Researcher: The target is a DUF3106 domain-containing protein from Gammaproteobacteria, possibly just one domain of it: MKTILIIINLLFTATVFSQEWNTLDKAQQQTLSPFANEWSSLPESQRQQLIKGANHWNSLDKQQKKTALLRLNNWKQLSPEQRQKIRQRHKMFKQMTPQQRAKLWRLHQRYKNLSPAQKKKLRNRFDQLSPEQKKQWRKKMNQRKAAKKNRRG

The starting design is a 64-residue minibinder: MMGLSENFEQIRDADQLKFTLTMAAAELAKEAKKLKKKGKIKEAKKLEKLAREYLKEANELQKD

How does it sit?

Modeller: The binder has two helices, and the first makes most of the contacts. Its Phe8 and Ile11 lie against the target's Phe93, and its Leu17, Thr20 and Leu21 against the target's Leu72. The second helix reaches the target's Trp75, Lys76 and Arg87. All structures and effects here are predictions from models, with no experimental test behind them.

Researcher: What does alanine 14 to aspartate do? The alanine rests against the target's His90.

Modeller: It is predicted to be deleterious. The mutant has no reliable placement on the target, so its contacts are unknown. Burying a charge near the target's Trp75 and Ile86 may be costly.

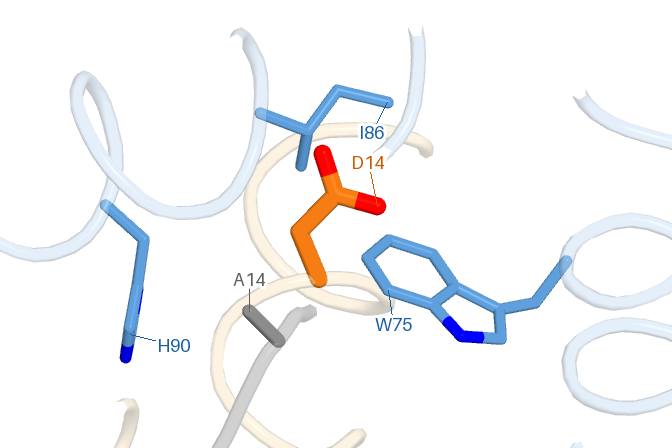
Alanine 14 to aspartate, overlaid on the starting pose near target Trp75, Ile86 and His90, with the old side chain gray, the new one orange and target residues blue. Dashes in these pictures mark polar contacts in a single prediction; a bond that most other predictions lack is treated as absent in the text.

Researcher: And leucine 17 to glutamate? The leucine touches the target's Leu72 and Trp75.

Modeller: Predicted affinity decreases, and the binding position is again uncertain. A carboxylate probably makes a poor partner for those hydrophobic side chains.

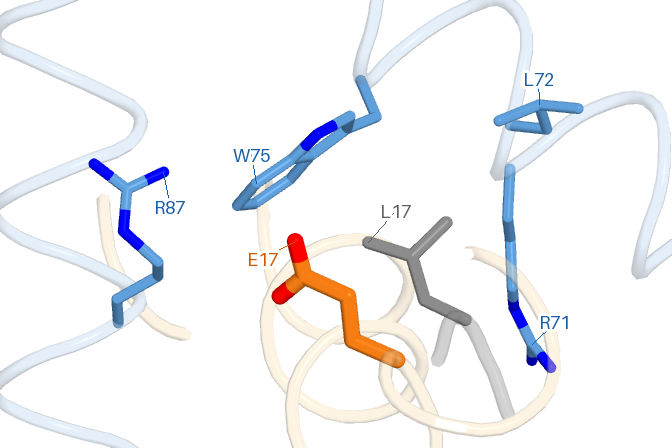
Leucine 17 to glutamate, overlaid on the starting pose near target Arg71, Leu72, Trp75 and Arg87.

Researcher: Take aspartate 13 to alanine with phenylalanine 19 to methionine. The aspartate forms a salt bridge with the target's Arg71, and the ring lies along its Lys52, Gly53 and His56.

Modeller: This mutant is expected to be a weaker binder, with no dependable pose. Losing either the polar partner for Arg71 or the flat ring could be responsible.

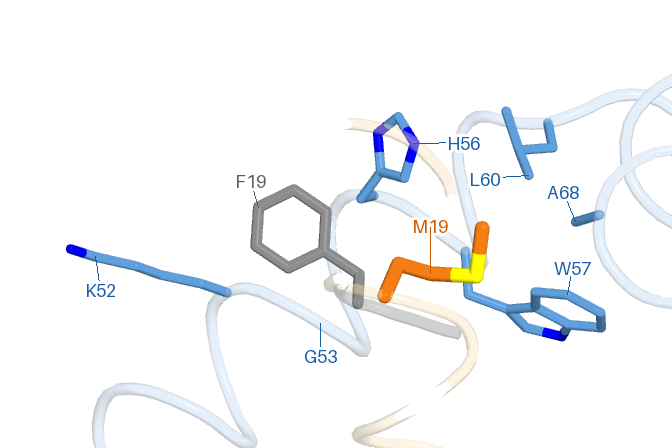
Phenylalanine 19 to methionine, near target Lys52, Gly53, His56 and Trp57.

Researcher: What about glutamine 10 to methionine with arginine 12 to tryptophan? The glutamine touches the target's Ile86, and the arginine sits near the like charge of its Arg71.

Modeller: The pair is computed to be unfavorable, despite removing that possible repulsion. The pose is too uncertain for contacts to explain why.

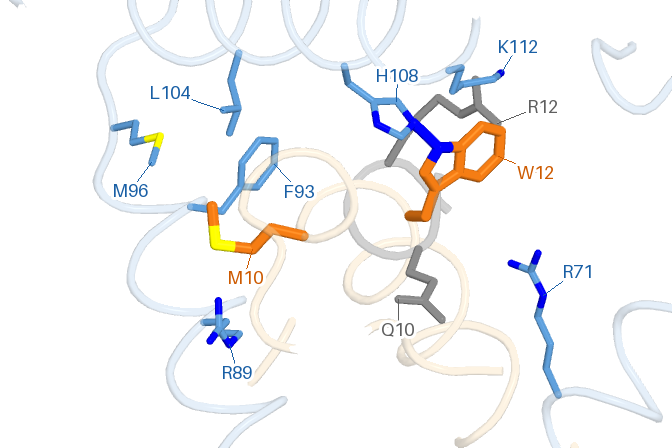
Glutamine 10 to methionine and arginine 12 to tryptophan, with target Arg71, Arg89, Phe93 and His108.

Researcher: How about serine 5 to leucine with phenylalanine 19 to tyrosine? The serine touches the target's Leu107 and has a backbone hydrogen bond with its His108. Phe19 lies along the target's Lys52, Gly53 and His56.

Modeller: Predicted affinity increases, and this mutant becomes the template, the design that further replacements build on. Leu5 meets the target's Leu104, Leu107, His108 and Tyr111, while Tyr19 keeps the old ring's neighbors. Filling that largely hydrophobic patch may be what helps, though the replacements come together.

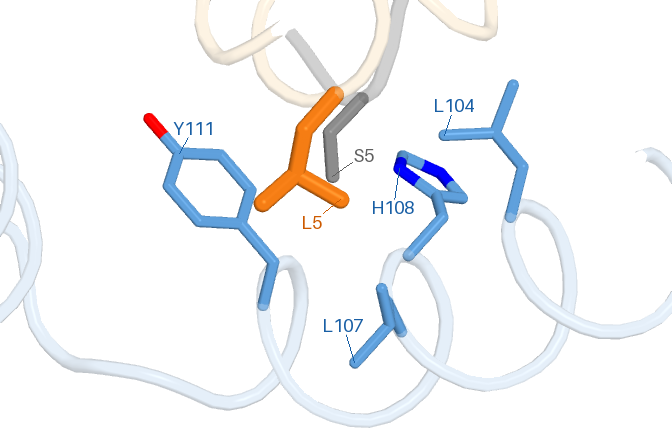
Serine 5 to leucine, among target Leu104, Leu107, His108 and Tyr111.

Researcher: Suppose we combine glutamine 16 to serine with tyrosine 19 to phenylalanine. Here the glutamine hydrogen-bonds to the target's His56, which the tyrosine also touches.

Modeller: That is predicted to be neutral, so the template stays. Ser16 only grazes the target's His56 and Arg71, and Phe19 has the same partners as the tyrosine. Neither the glutamine's hydrogen bond nor the tyrosine's hydroxyl seems essential.

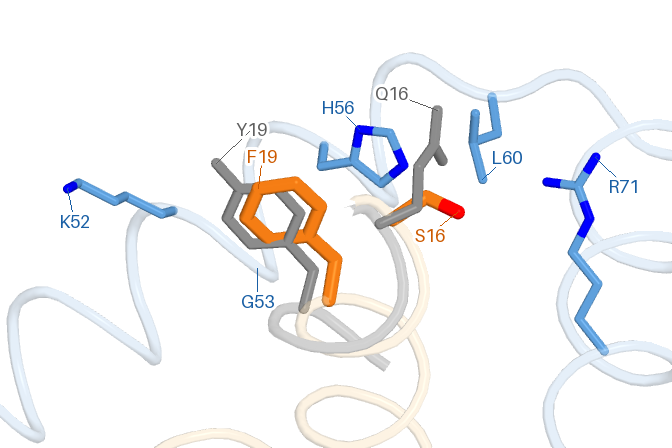
Glutamine 16 to serine and tyrosine 19 to phenylalanine, near target Lys52, Gly53, His56 and Arg71.

Researcher: What of phenylalanine 8 to leucine? The ring sits among the target's Phe93, Leu104, Trp105 and His108.

Modeller: Predicted affinity is about the same, and the template keeps phenylalanine. Leucine reaches the same residues, which suggests that hydrophobic bulk serves here without an aromatic ring.

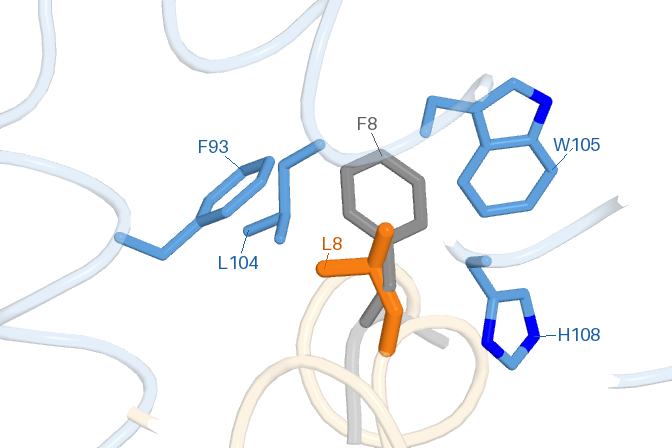
Phenylalanine 8 to leucine, among target Phe93, Leu104, Trp105 and His108.

Researcher: Consider glutamine 10 to methionine with glutamine 62 to aspartate. The former touches the target's Ile86, and the latter has a backbone hydrogen bond with its Lys94.

Modeller: The combination is predicted to be neutral and is not kept. Met10 adds the target's Asn74 and Trp75, while Asp62 has no lasting partner, so gain and loss may cancel. Methionine looks tolerable here, which casts suspicion on Trp12 in the earlier pair, albeit on a different template.

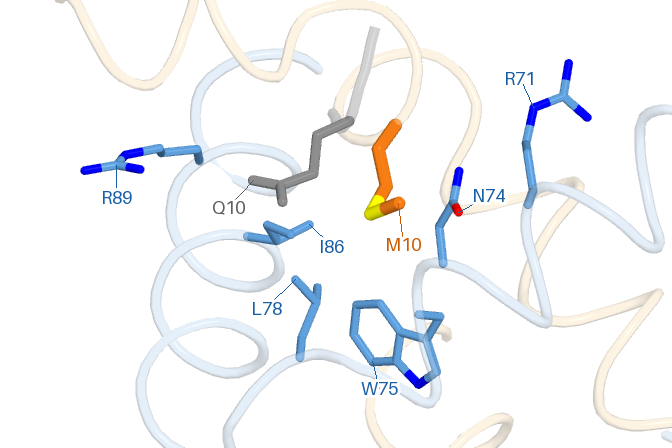
Glutamine 10 to methionine, near target Asn74, Trp75 and Ile86.

Researcher: And phenylalanine 8 to tyrosine with alanine 29 to valine? Phe8 is still in its cluster around the target's Trp105, and the alanine touches the target's Phe35.

Modeller: Together they are computed to be favorable, giving a new template. Tyr8 keeps the target's Leu104, Trp105 and His108 but loses its Phe93. Val29 covers the target's Pro34 as well as Phe35. That wider nonpolar contact is a plausible reason, but neither replacement is isolated.

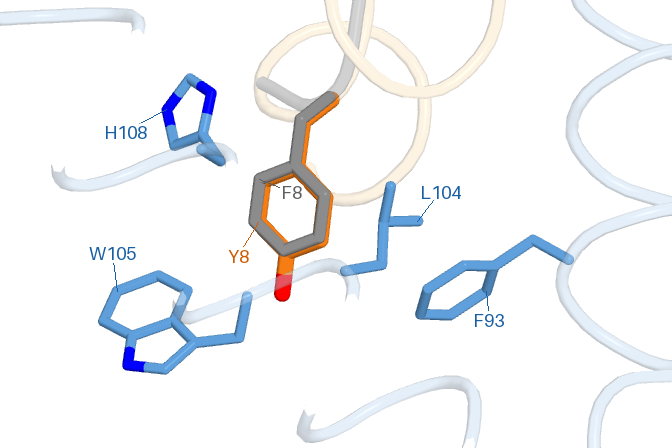
Phenylalanine 8 to tyrosine, near target Phe93, Leu104, Trp105 and His108.

Researcher: What happens with methionine 2 to phenylalanine? The methionine lies against the target's Leu122, Arg123 and Phe126.

Modeller: Predicted affinity hardly moves, so methionine stays. The ring meets the same residues, apparently an even trade of hydrophobic groups.

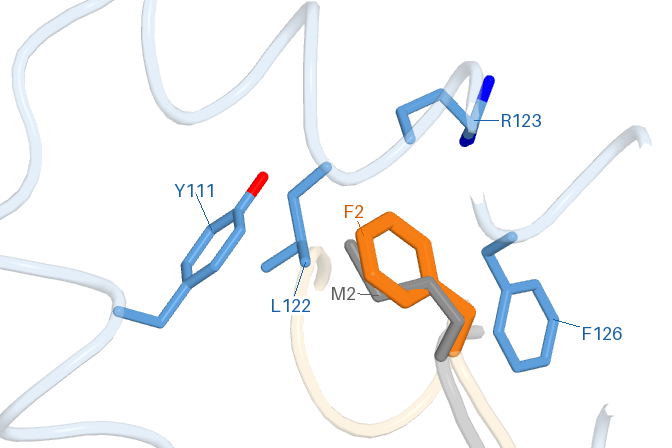
Methionine 2 to phenylalanine, near target Leu122, Arg123 and Phe126.

Researcher: How does leucine 17 to lysine fare, given the leucine's contact with the target's Leu72 and Trp75?

Modeller: The mutant is expected to be a weaker binder. Lysine still touches Trp75 but gives up Leu72. With glutamate also unfavorable, this site seems to prefer a nonpolar group to either charge.

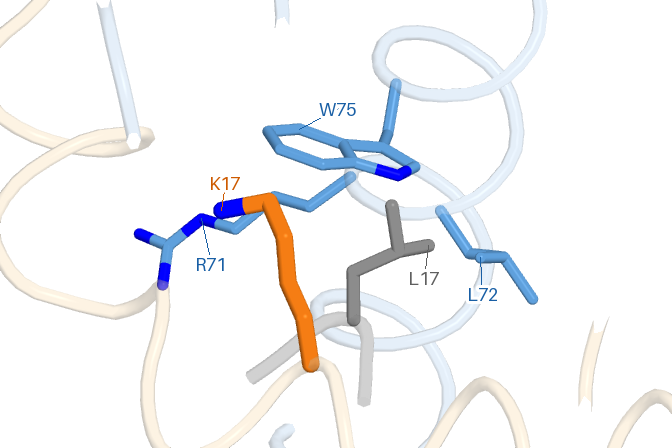
Leucine 17 to lysine, near target Arg71, Leu72 and Trp75.

Researcher: What about alanine 14 to leucine, where the alanine touches the target's His90?

Modeller: This replacement is predicted to be beneficial and joins the template. Leucine keeps His90 and extends to the target's Trp75 and Arg87. Alanine probably leaves space that a nonpolar side chain fills well and a charged aspartate does not.

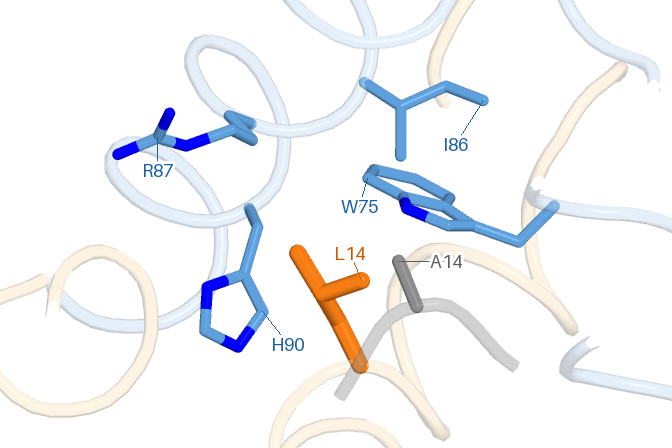
Alanine 14 to leucine, among target Trp75, Ile86, Arg87 and His90.

Researcher: Take aspartate 13 to asparagine with glutamine 62 to glutamate. The aspartate has its salt bridge to the target's Arg71, and in this template the glutamine has no persistent target contact.

Modeller: Predicted affinity increases, and both are carried forward. Asn13 lies against Arg71 and hydrogen-bonds to it, while Glu62 gains a salt bridge with the target's Lys52. The binder's Arg12 is also no longer close to Arg71. The new charge pair or the eased repulsion could contribute, and the credit cannot be divided.

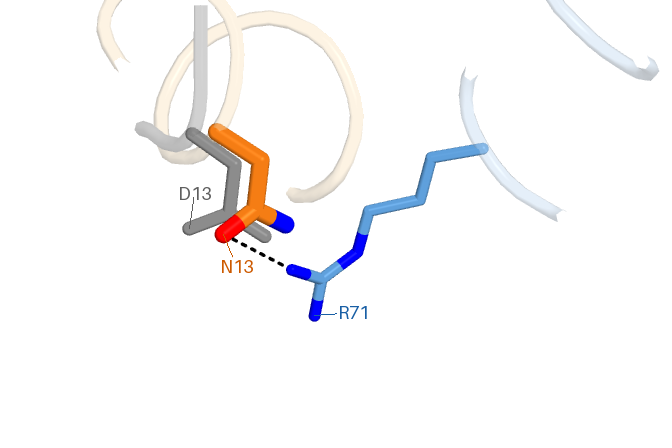
Aspartate 13 to asparagine, beside target Arg71.

Researcher: On this template, what does methionine 2 to phenylalanine do? The methionine still touches the target's Leu122, Arg123 and Phe126.

Modeller: It is again predicted to be neutral and is left out. The ring keeps those partners and seems to offer nothing extra.

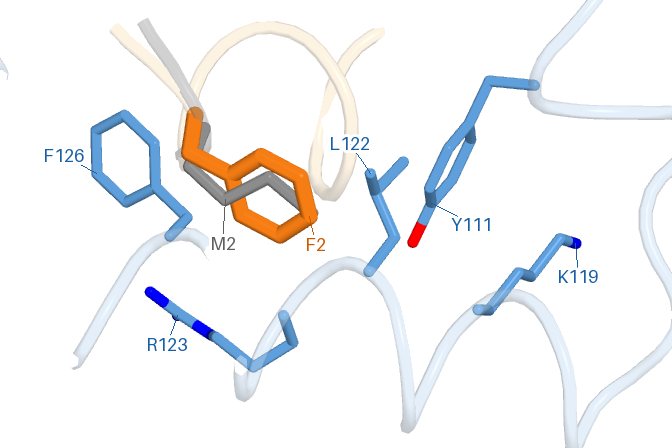
Methionine 2 to phenylalanine, with target Tyr111, Leu122, Arg123 and Phe126.

Researcher: And leucine 17 to alanine, at the contact with the target's Leu72 and Trp75?

Modeller: That is computed to be unfavorable. Alanine makes no stable contact with the target. Being uncharged is apparently not enough, since the side chain also needs the size to reach both residues.

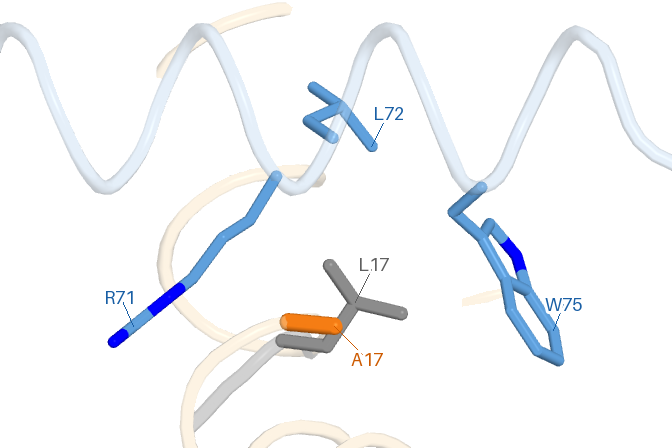
Leucine 17 to alanine, near target Arg71, Leu72 and Trp75.

Researcher: How about leucine 5 to isoleucine? The leucine meets the target's Leu104, Leu107, His108 and Tyr111.

Modeller: The mutant is expected to bind about as well, and leucine remains. Isoleucine loses Leu104 but keeps Leu107 and Tyr111, with a backbone hydrogen bond to His108. Either shape seems to cover the patch adequately.

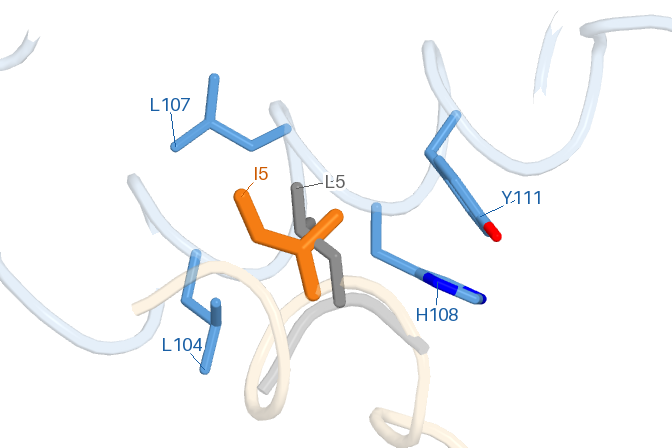
Leucine 5 to isoleucine, among target Leu104, Leu107, His108 and Tyr111.

Researcher: Consider methionine 2 to valine with glutamate 57 to tyrosine. Met2 touches the target's Leu122, Arg123 and Phe126. The glutamate rests against the target's Trp75, hydrogen-bonds to it and forms a salt bridge with its Lys76.

Modeller: Predicted affinity decreases. Val2 keeps the same partners, whereas Tyr57 touches Trp75 without the hydrogen bond or salt bridge. The binder's Asn13 and Leu14 also lose contacts. Position 57 is the likelier cause, though valine may contribute.

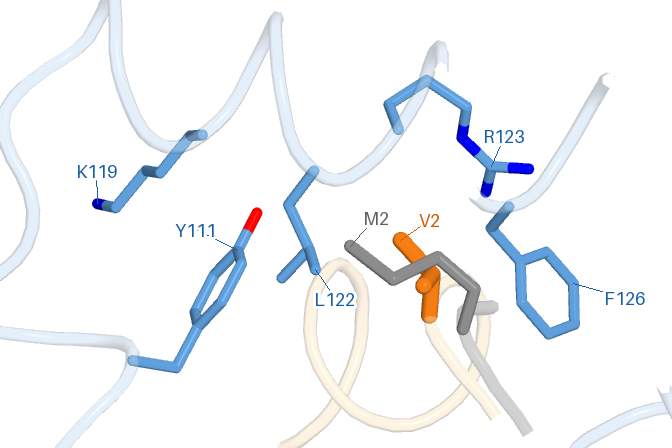
Methionine 2 to valine, near target Leu122, Arg123 and Phe126.

Researcher: What of aspartate 15 to glycine with glutamate 57 to proline? The aspartate hydrogen-bonds to the target's His90, and the glutamate engages its Trp75 and Lys76.

Modeller: This pair is predicted to be strongly deleterious. Gly15 only brushes His90, and Pro57 holds no target contact. Besides removing polar links, glycine and proline both tend to destabilize helices, which may explain the size of the drop.

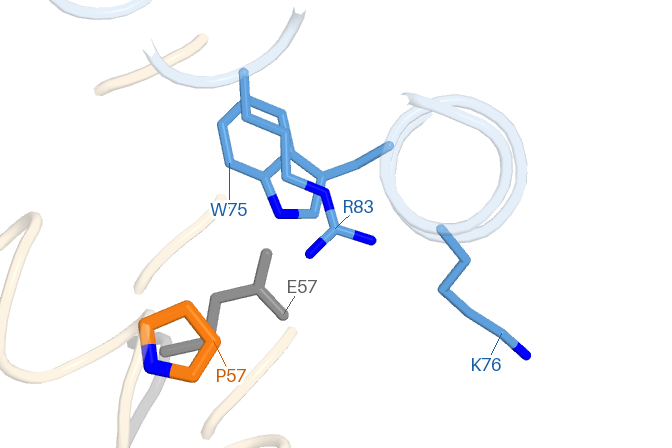
Glutamate 57 to proline, near target Trp75, Lys76 and Arg83.

Researcher: Which design is best overall?

Modeller: The template carrying Leu5, Tyr8, Asn13, Leu14, Tyr19, Val29 and Glu62. It is expected to be a much stronger binder than the starting design, and its interface is predicted with confidence. Its sequence is: MMGLLENYEQIRNLDQLKYTLTMAAAELVKEAKKLKKKGKIKEAKKLEKLAREYLKEANELEKD

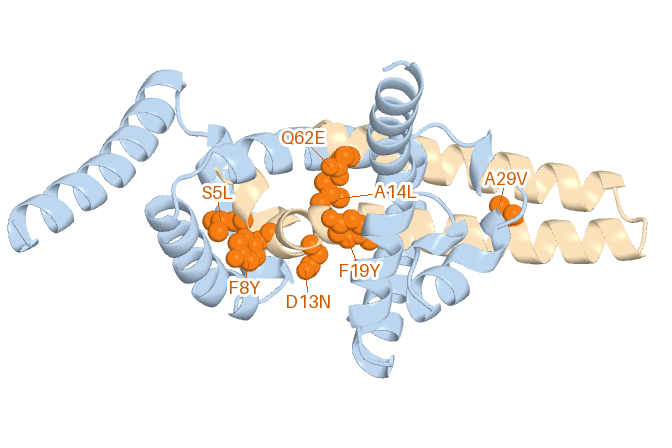
The final complex, with the target pale blue, the binder pale orange and side chains that differ from the start as orange spheres.

Researcher: So what does this target want from a binder?

Modeller: The predictions favor hydrophobic side chains along the first helix. The clearest cases are leucine at binder positions 14 and 17, flanking the target's Trp75. Position 5 takes leucine or isoleucine, position 8 a ring or leucine, and position 2 methionine or phenylalanine. A ring at 19 and valine at 29 also appear suitable, on evidence from paired replacements.

Around that core, and again judging from pairs, they favor polar binder residues: Asn13 for the target's Arg71, Asp15 for its His90, Glu57 for its Trp75 and Lys76, and Glu62 for its Lys52. They disfavor aspartate at 14, a charged or small residue at 17, loss of the glutamate at 57, and glycine and proline together in the helices.